Interviewer: The most distinctive residue at this site is a tryptophan on one of the target's strands. The target is a nuclear transport factor 2 family protein from an unclassified Enterococcus, possibly just one domain of it, and the binder is a 65-residue minibinder.

Target sequence: MKKSEETMVLMAYRNHYRWMIEADIEKLEQSLAPTFFLQHMSGLKQEKAVWLAEIASGGMNYLASHEDWVDTKIEGEKAELVGRNKVEAIIHENQGTWRLQLKMSFEKINGQWIILQAIASMY

Starting design: VSSSRRSRLEEYRLRLRFEGKAAAVAERLRERGGDDAETPEEFVRKMQRAETVEELRRVIREAQQ

Predicted structure:
């Protein structure tokens, strides 16, 4: 049971990266809470609608990702995940590859692990 | 829309524009190391504490030195 839920949370994380790279706005929107935000490395909080618009427009353009490490903790219908990926992206005309750590909180809602927020840092 | 609110929107847009550059700078700091080098953690804290676009630009420029 708990191991099955860990697999589902891991899949939610990996799908998040896939949909960012594919720019699949519909899938991203469905996987995020209405109050979702991404806190960038600098501390800038980017609300859900603004974040999705940046991906849709190509202002934040994720090109590729390689997963280095991921860890999850699940307590009932809540989960925390820390993931580390080498990410190739173009962010407002700045292209690079960097080591991105995302700390994500999840809540299981109607059988689906929904992302509540993501906090970016570097590793 | 007040003048203060408009200034925060412009700072927001400029900070977002700098996120890609900031990530690249932090990576270079990690690779460089050494006693003279600013750490990625120090750089990030300075980025987070910057109150103006001018300060933000200065934090980035100094980290690239």
């Amino acid at each position: 049971m708990k191991k099955s839920e860990e697999t589902m949370v891991l899949m939610a994380y990996r799908n998040h990266y896939r949909w960012m790279i594919e720019a699949d706005i519909e899938k991203l929107e469905q996987s995020l809470a209405p109050t979702f935000f991404l806190q960038h490395m600098s501390g800038l909080k980017q609300e859900k609608a603004v974040w999705l618009a940046e991906i849709a427009s190509g202002g934040m353009n994720y090109l590729a990702s390689h997963e280095d490490w991921v860890d999850t903790k699940i307590e009932g219908e809540k989960a925390e995940l820390v993931g580390r990926n080498k990410v190739e992206a173009i962010i407002h005309e700045n292209q690079g590859t960097w080591r991105l750590q995302l700390k994500m909180s999840f809540e299981k809602i109607n059988g689906q692990w929904i992302i509540l927020q993501a906090i970016a840092s570097m590793y | 829309v007040s003048s203060s609110r408009r200034s925060r929107l412009e700072e927001y847009r400029l900070r977002l524009r700098f996120e890609g550059k900031a990530a690249a700078v932090a990576e270079r700091l990690r690779e460089r190391g050494g006693d003279d080098a600013e750490t990625p953690e120090e750089f990030v804290r300075k980025m987070q504490r910057a109150e103006t676009v001018e300060e933000l630009r200065r934090v980035i420029r100094e980290a690239q030195q």

How does the binder sit against that tryptophan?

Designer: Its first helix crosses the site, with Ala23 resting on that residue, the target's Trp98. Its second helix also reaches the target. Every structure and binding effect here is computed, not measured.

Interviewer: What comes of A23N with R30Y?

Designer: The variant scores above the start and becomes the working design. In the first helix, Asn23 keeps alanine's contact with target Trp98 and adds a hydrogen bond to the backbone of target Thr97. Tyr30 gives up arginine's bond to the target's Tyr123 backbone and only grazes target Arg99, but it removes a positive charge from beside that arginine. Either change could be responsible.

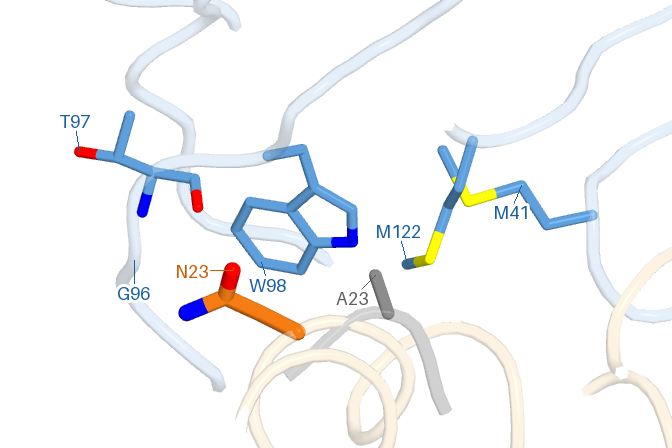
A23N near target Thr97 and Trp98, with the old side chain gray, the new one orange and target residues blue. Throughout, dashed lines are the polar contacts of just the one model drawn; only those that persist from model to model count as bonds in the text.

Interviewer: And V44F with Q48R, in the second helix?

Designer: Predicted affinity is higher, so both are carried forward. Phe44 lies against target Met41 and Met122 as valine did, though no longer Ser121, and an aromatic ring plausibly suits those flexible methionines. Arg48 trades glutamine's backbone bonds to target His40 and Ala120 for one to Met41. The binder also shifts, bringing its Tyr12 onto target Gln46 and Val50, so credit is hard to assign.

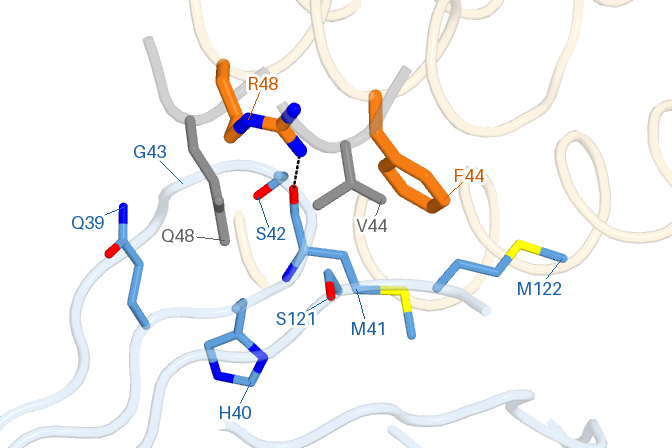
Q48R and V44F beside target Met41, Ser42, Gly43 and Met122.

Interviewer: What about N23L, Y30W and M47S together?

Designer: That scores far below the working design. Asn23 had its backbone bond, Tyr30 had settled into a hydrogen bond with target Arg99, and Met47 rested on target Ser42. The variant cannot be placed reliably on the target, so there are no new contacts to compare.

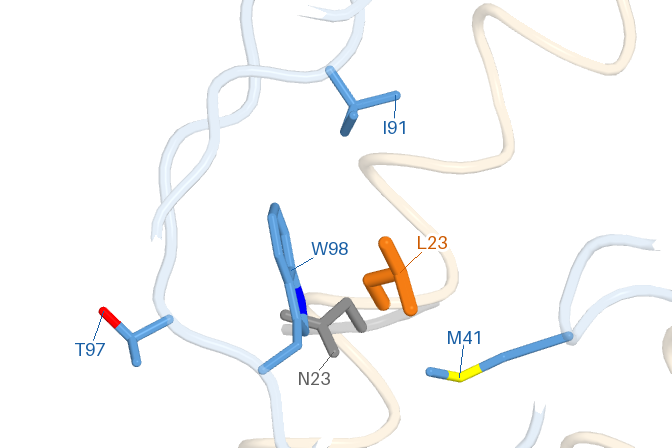
N23L with target Met41, Ile91, Thr97 and Trp98.

Interviewer: How do R15H, N23A and F44A fare?

Designer: Predicted affinity is much lower, and again no dependable binding arrangement emerges. The original side chains touched target Leu44, Trp98 and the two methionines, respectively. Shrinking all three may remove too much support at once.

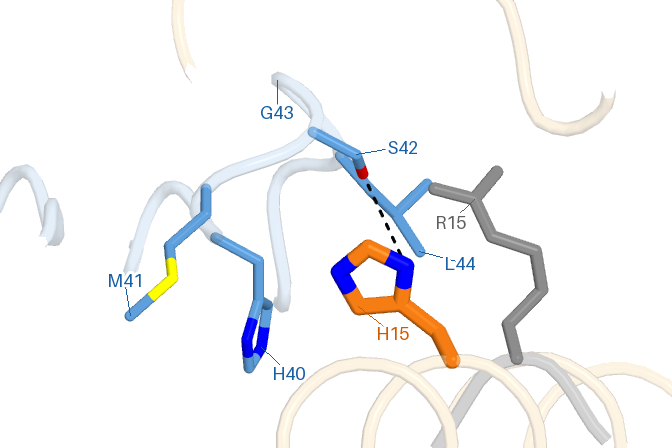
R15H beside the target stretch from His40 to Leu44.

Interviewer: Suppose the first helix takes L16M and A26P.

Designer: The pair scores well below the working design. Met16 retains leucine's contacts with target Leu44 and His92, leaves Glu54, and touches His40 and Met60. Pro26 loses alanine's contact with target Met122. Proline lacks the backbone NH that a helix uses, which makes it a suspect, though it is not tested alone.

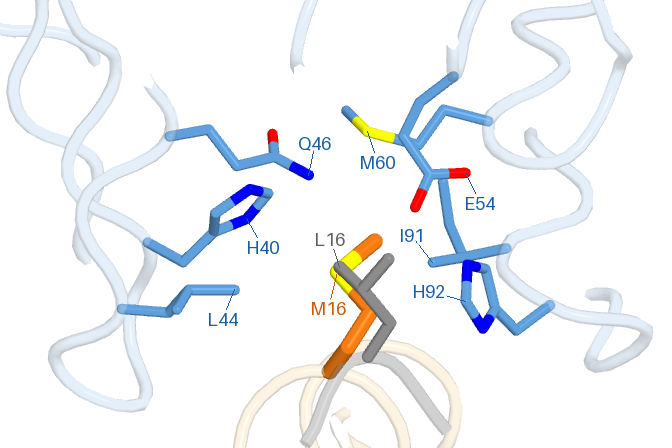
L16M among target His40, Leu44, Met60 and His92.

Interviewer: What does E19D do by itself?

Designer: Predicted affinity is lower. Glu19, in the first helix, leans on target His40 and hydrogen bonds to Ser42. The shorter aspartate bonds to both, including the serine's backbone. That looks richer, so the contacts do not explain the drop.

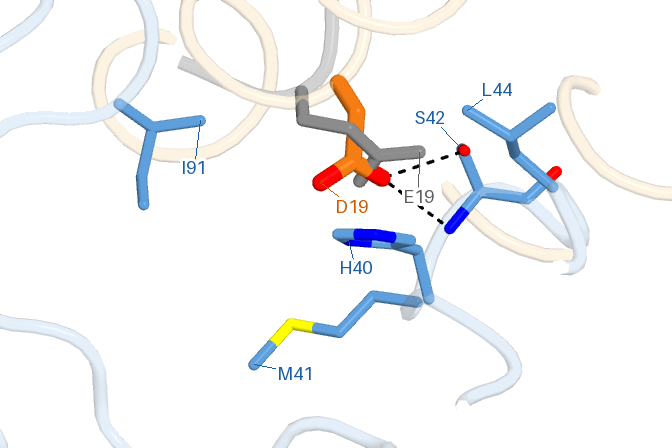
E19D next to target His40 and Ser42.

Interviewer: And F44Y?

Designer: It scores above the working design and takes its place. The ring still lies on target Met41 and Met122, and no bond appears for the added hydroxyl. Elsewhere, binder Tyr12 gains a hydrogen bond to target Glu54, while Arg48 leaves target Gly43. The gain belongs to this change, but its cause is unclear.

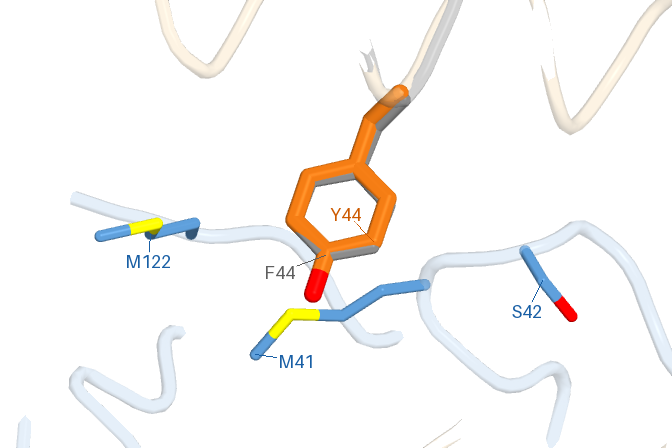
F44Y against target Met41 and Met122.

Interviewer: What happens with P40R, in the second helix?

Designer: Predicted affinity is far lower. Arginine keeps proline's contact with target Met122 and bonds to the backbone of Tyr123, but it puts positive charge near target Arg99. Repulsion is a reasonable inference, and binder Tyr30 also comes off target Met122.

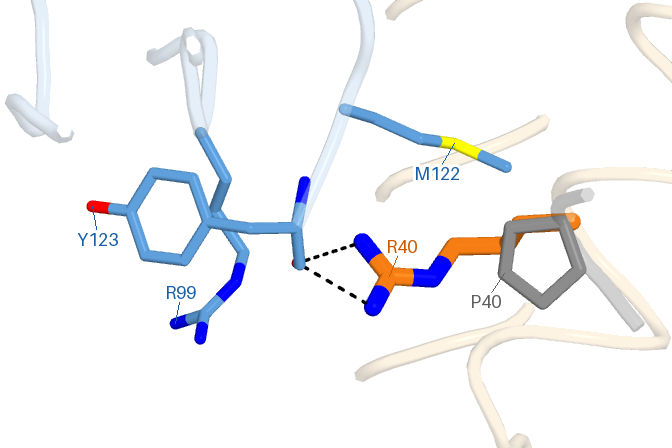
P40R near target Arg99, Met122 and Tyr123.

Interviewer: How about Y12S with E19N?

Designer: This variant scores far below the working design. Tyr12, in the first helix, covered target Leu44 and Val50 and bonded to Gln46 and Glu54, whereas serine hardly reaches that surface. Asn19 preserves glutamate's contacts but not its charge. The missing ring may be the larger problem, although binder Asn23 and Tyr30 lose their hydrogen bonds too.

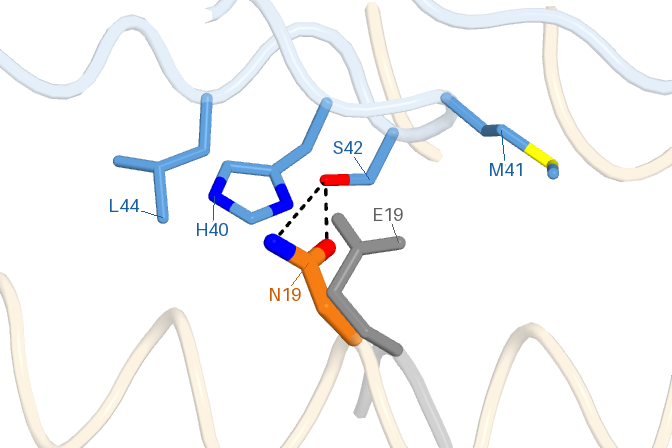
E19N beside target His40 and Ser42.

Interviewer: Take R15F, E19L and M47T together.

Designer: Predicted affinity ends up much lower. Phe15 rests on target Leu44 as arginine did, and Thr47 adds a backbone bond to target Ser42, which methionine simply touched. Leu19 contacts target His40 and Ile91 but cannot make glutamate's bond to Ser42. That lost polar partner may matter, as may the loss of binder Asn23's backbone bond.

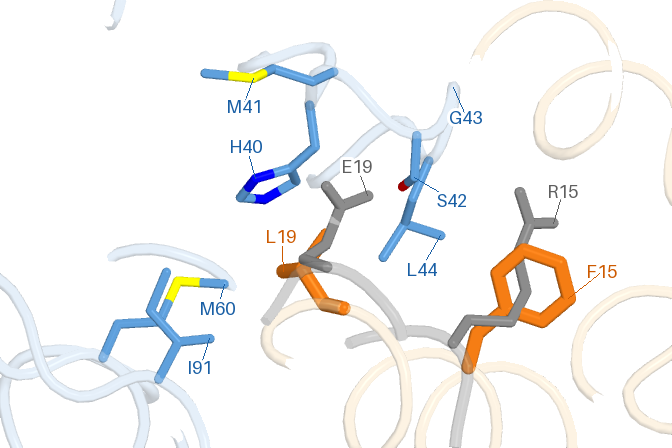
E19L and R15F near target His40, Ser42, Leu44 and Ile91.

Interviewer: What if E19D is paired with R48M?

Designer: It scores far below the working design, with no trustworthy placement on the target. Methionine's side chain cannot donate the bond that Arg48 made to the target's Met41 backbone. E19D alone cost less, albeit before F44Y, which suggests that losing the arginine adds to the damage.

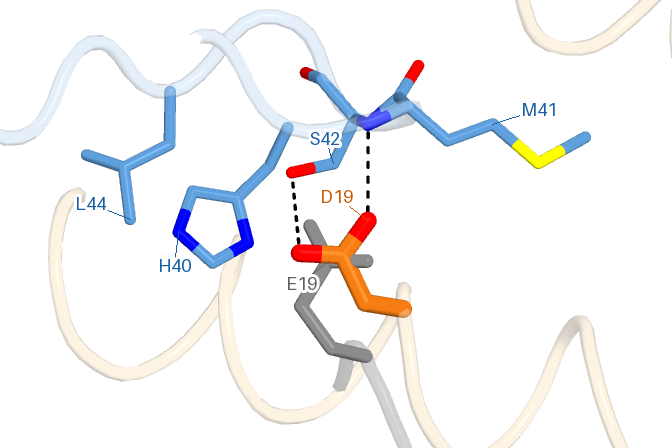
E19D with target His40, Met41, Ser42 and Leu44.

Interviewer: Where does A26Y land?

Designer: Far below the working design's score. Tyrosine keeps alanine's contact with target Met122 and adds a bond to the Tyr123 backbone. However, binder Tyr30 loses Met122, and binder Tyr12 and Leu16 lose interactions with target Glu54. The bulky ring may be nudging the whole helix out of position.

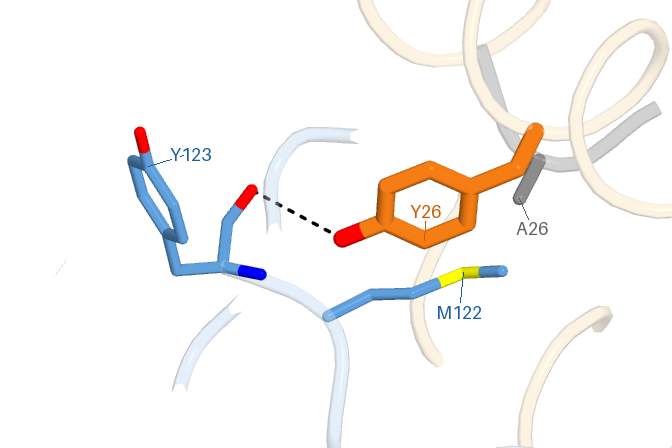
A26Y beside target Met122 and Tyr123.

Interviewer: And N23L on its own?

Designer: Predicted affinity is lower. Leucine touches target Met41, Ile91 and Trp98, and its backbone bonds to Trp98. Yet asparagine's bond to target Thr97 is gone, as is binder Tyr30's bond to target Arg99. Extra hydrophobic contact apparently does not make up for them.

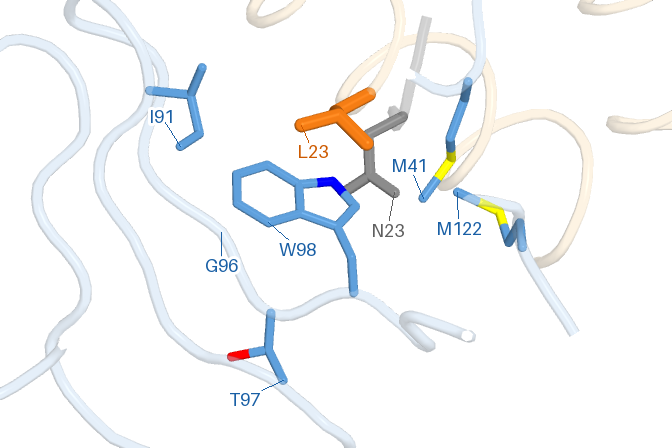
N23L among target Met41, Ile91, Thr97 and Trp98.

Interviewer: What about N23T with Y44F?

Designer: Together they score a long way below the working design. Thr23 stays on target Trp98 but lacks the bond to Thr97. Phe44 keeps both methionine contacts, but undoes a change that helped by itself. Both probably contribute.

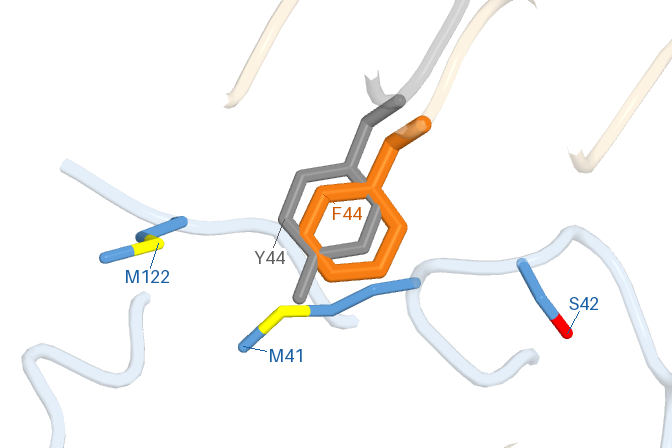
Y44F beside target Met41, Ser42 and Met122.

Interviewer: How does the combination of Y12H, E19D and G20A do?

Designer: Predicted affinity is higher, and this becomes the working design. His12 keeps tyrosine's contacts with target Leu44 and Val50 and its bond to Gln46, while letting go of Glu54. Asp19 bonds to both the side chain and backbone of target Ser42. Where glycine only skimmed the surface, Ala20 sits against target Ile91 and Asn94, and alanine generally steadies a helix. Since E19D scored lower alone, the other changes may either outweigh it or help it fit.

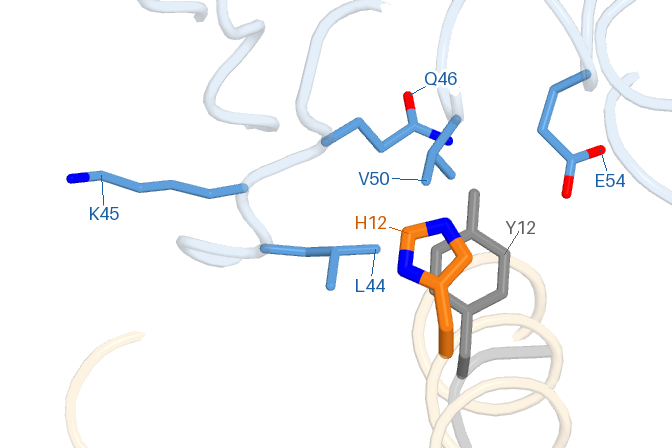
Y12H near target Leu44, Gln46, Val50 and Glu54.

Interviewer: What does R13Q bring, in the first helix?

Designer: It scores about level with the working design and is not kept. Arginine only brushed target Glu54 and His92, and glutamine hydrogen bonds to both. Such bonds at an interface's edge may do little more than replace bonds to water.

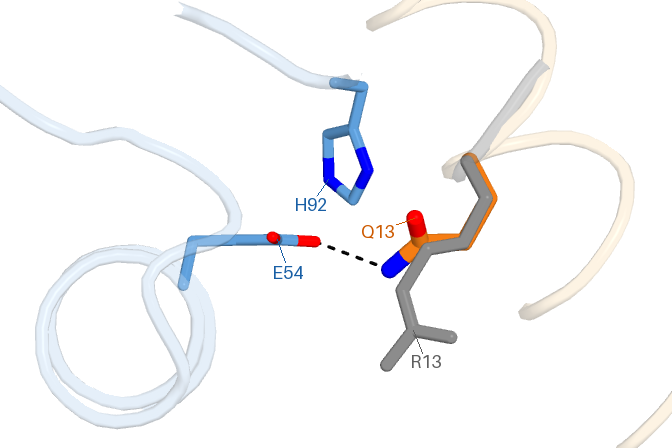
R13Q with target Glu54 and His92.

Interviewer: And L56M, in the third helix?

Designer: Predicted affinity is essentially unchanged, so leucine stays. It had no consistent target contact, and methionine only grazes target Ser42. Binder Arg48 loses its bond to the target's Met41 backbone without evident cost, which cautions against crediting that bond alone.

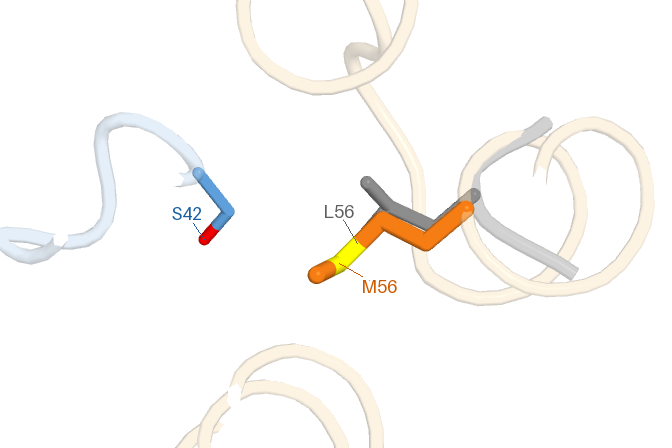
L56M near target Ser42.

Interviewer: What about E10Q together with R13Q?

Designer: The pair scores much the same as the working design, which stands. Position 10 in the first helix has no lasting target contact with either side chain, and here Gln13 merely brushes target Glu54. Both positions seem peripheral.

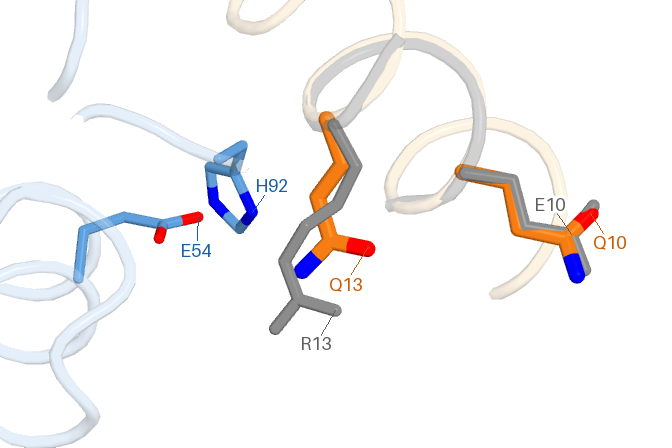
R13Q and E10Q, with target Glu54 and His92.

Interviewer: Which design is best overall?

Designer: The one carrying Y12H, E19D, G20A, A23N, R30Y, V44Y and Q48R. It scores far above the start, and its interface is predicted with confidence.

Final design: VSSSRRSRLEEHRLRLRFDAKANAVAERLYERGGDDAETPEEFYRKMRRAETVEELRRVIREAQQ

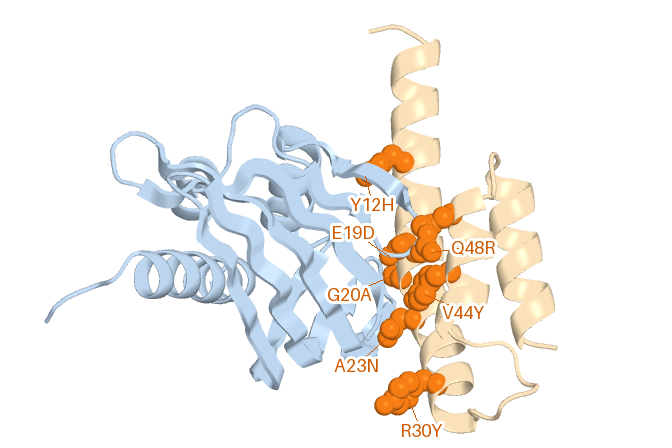
The final complex, with the target pale blue, the binder pale orange and side chains that differ from the start as orange spheres.

Interviewer: So what does this target want from a binder?

Designer: The predictions favor a first helix that mixes hydrophobic contact with well-placed polar groups. That means a hydrogen-bonding ring at binder position 12 over target Leu44, Gln46 and Val50, and leucine at 16 among target Leu44, Met60 and Ile91. They favor an acidic residue at 19 facing target Ser42, with aspartate coming out ahead only alongside His12 and Ala20. Position 23 does best with asparagine reaching the target's Thr97 backbone beside Trp98, position 26 with alanine, and position 30 with tyrosine by target Arg99.

On the second helix, they favor proline at 40, tyrosine at 44 against target Met41 and Met122, and methionine at 47 and arginine at 48 by target Ser42. Several of these preferences rest on changes made in groups.

They argue against positive charge near target Arg99, bulk or proline at binder position 26, and nonpolar replacements at 19 or 23. Additional contacts alone are a poor guide, since several variants gain them and still have lower predicted affinity.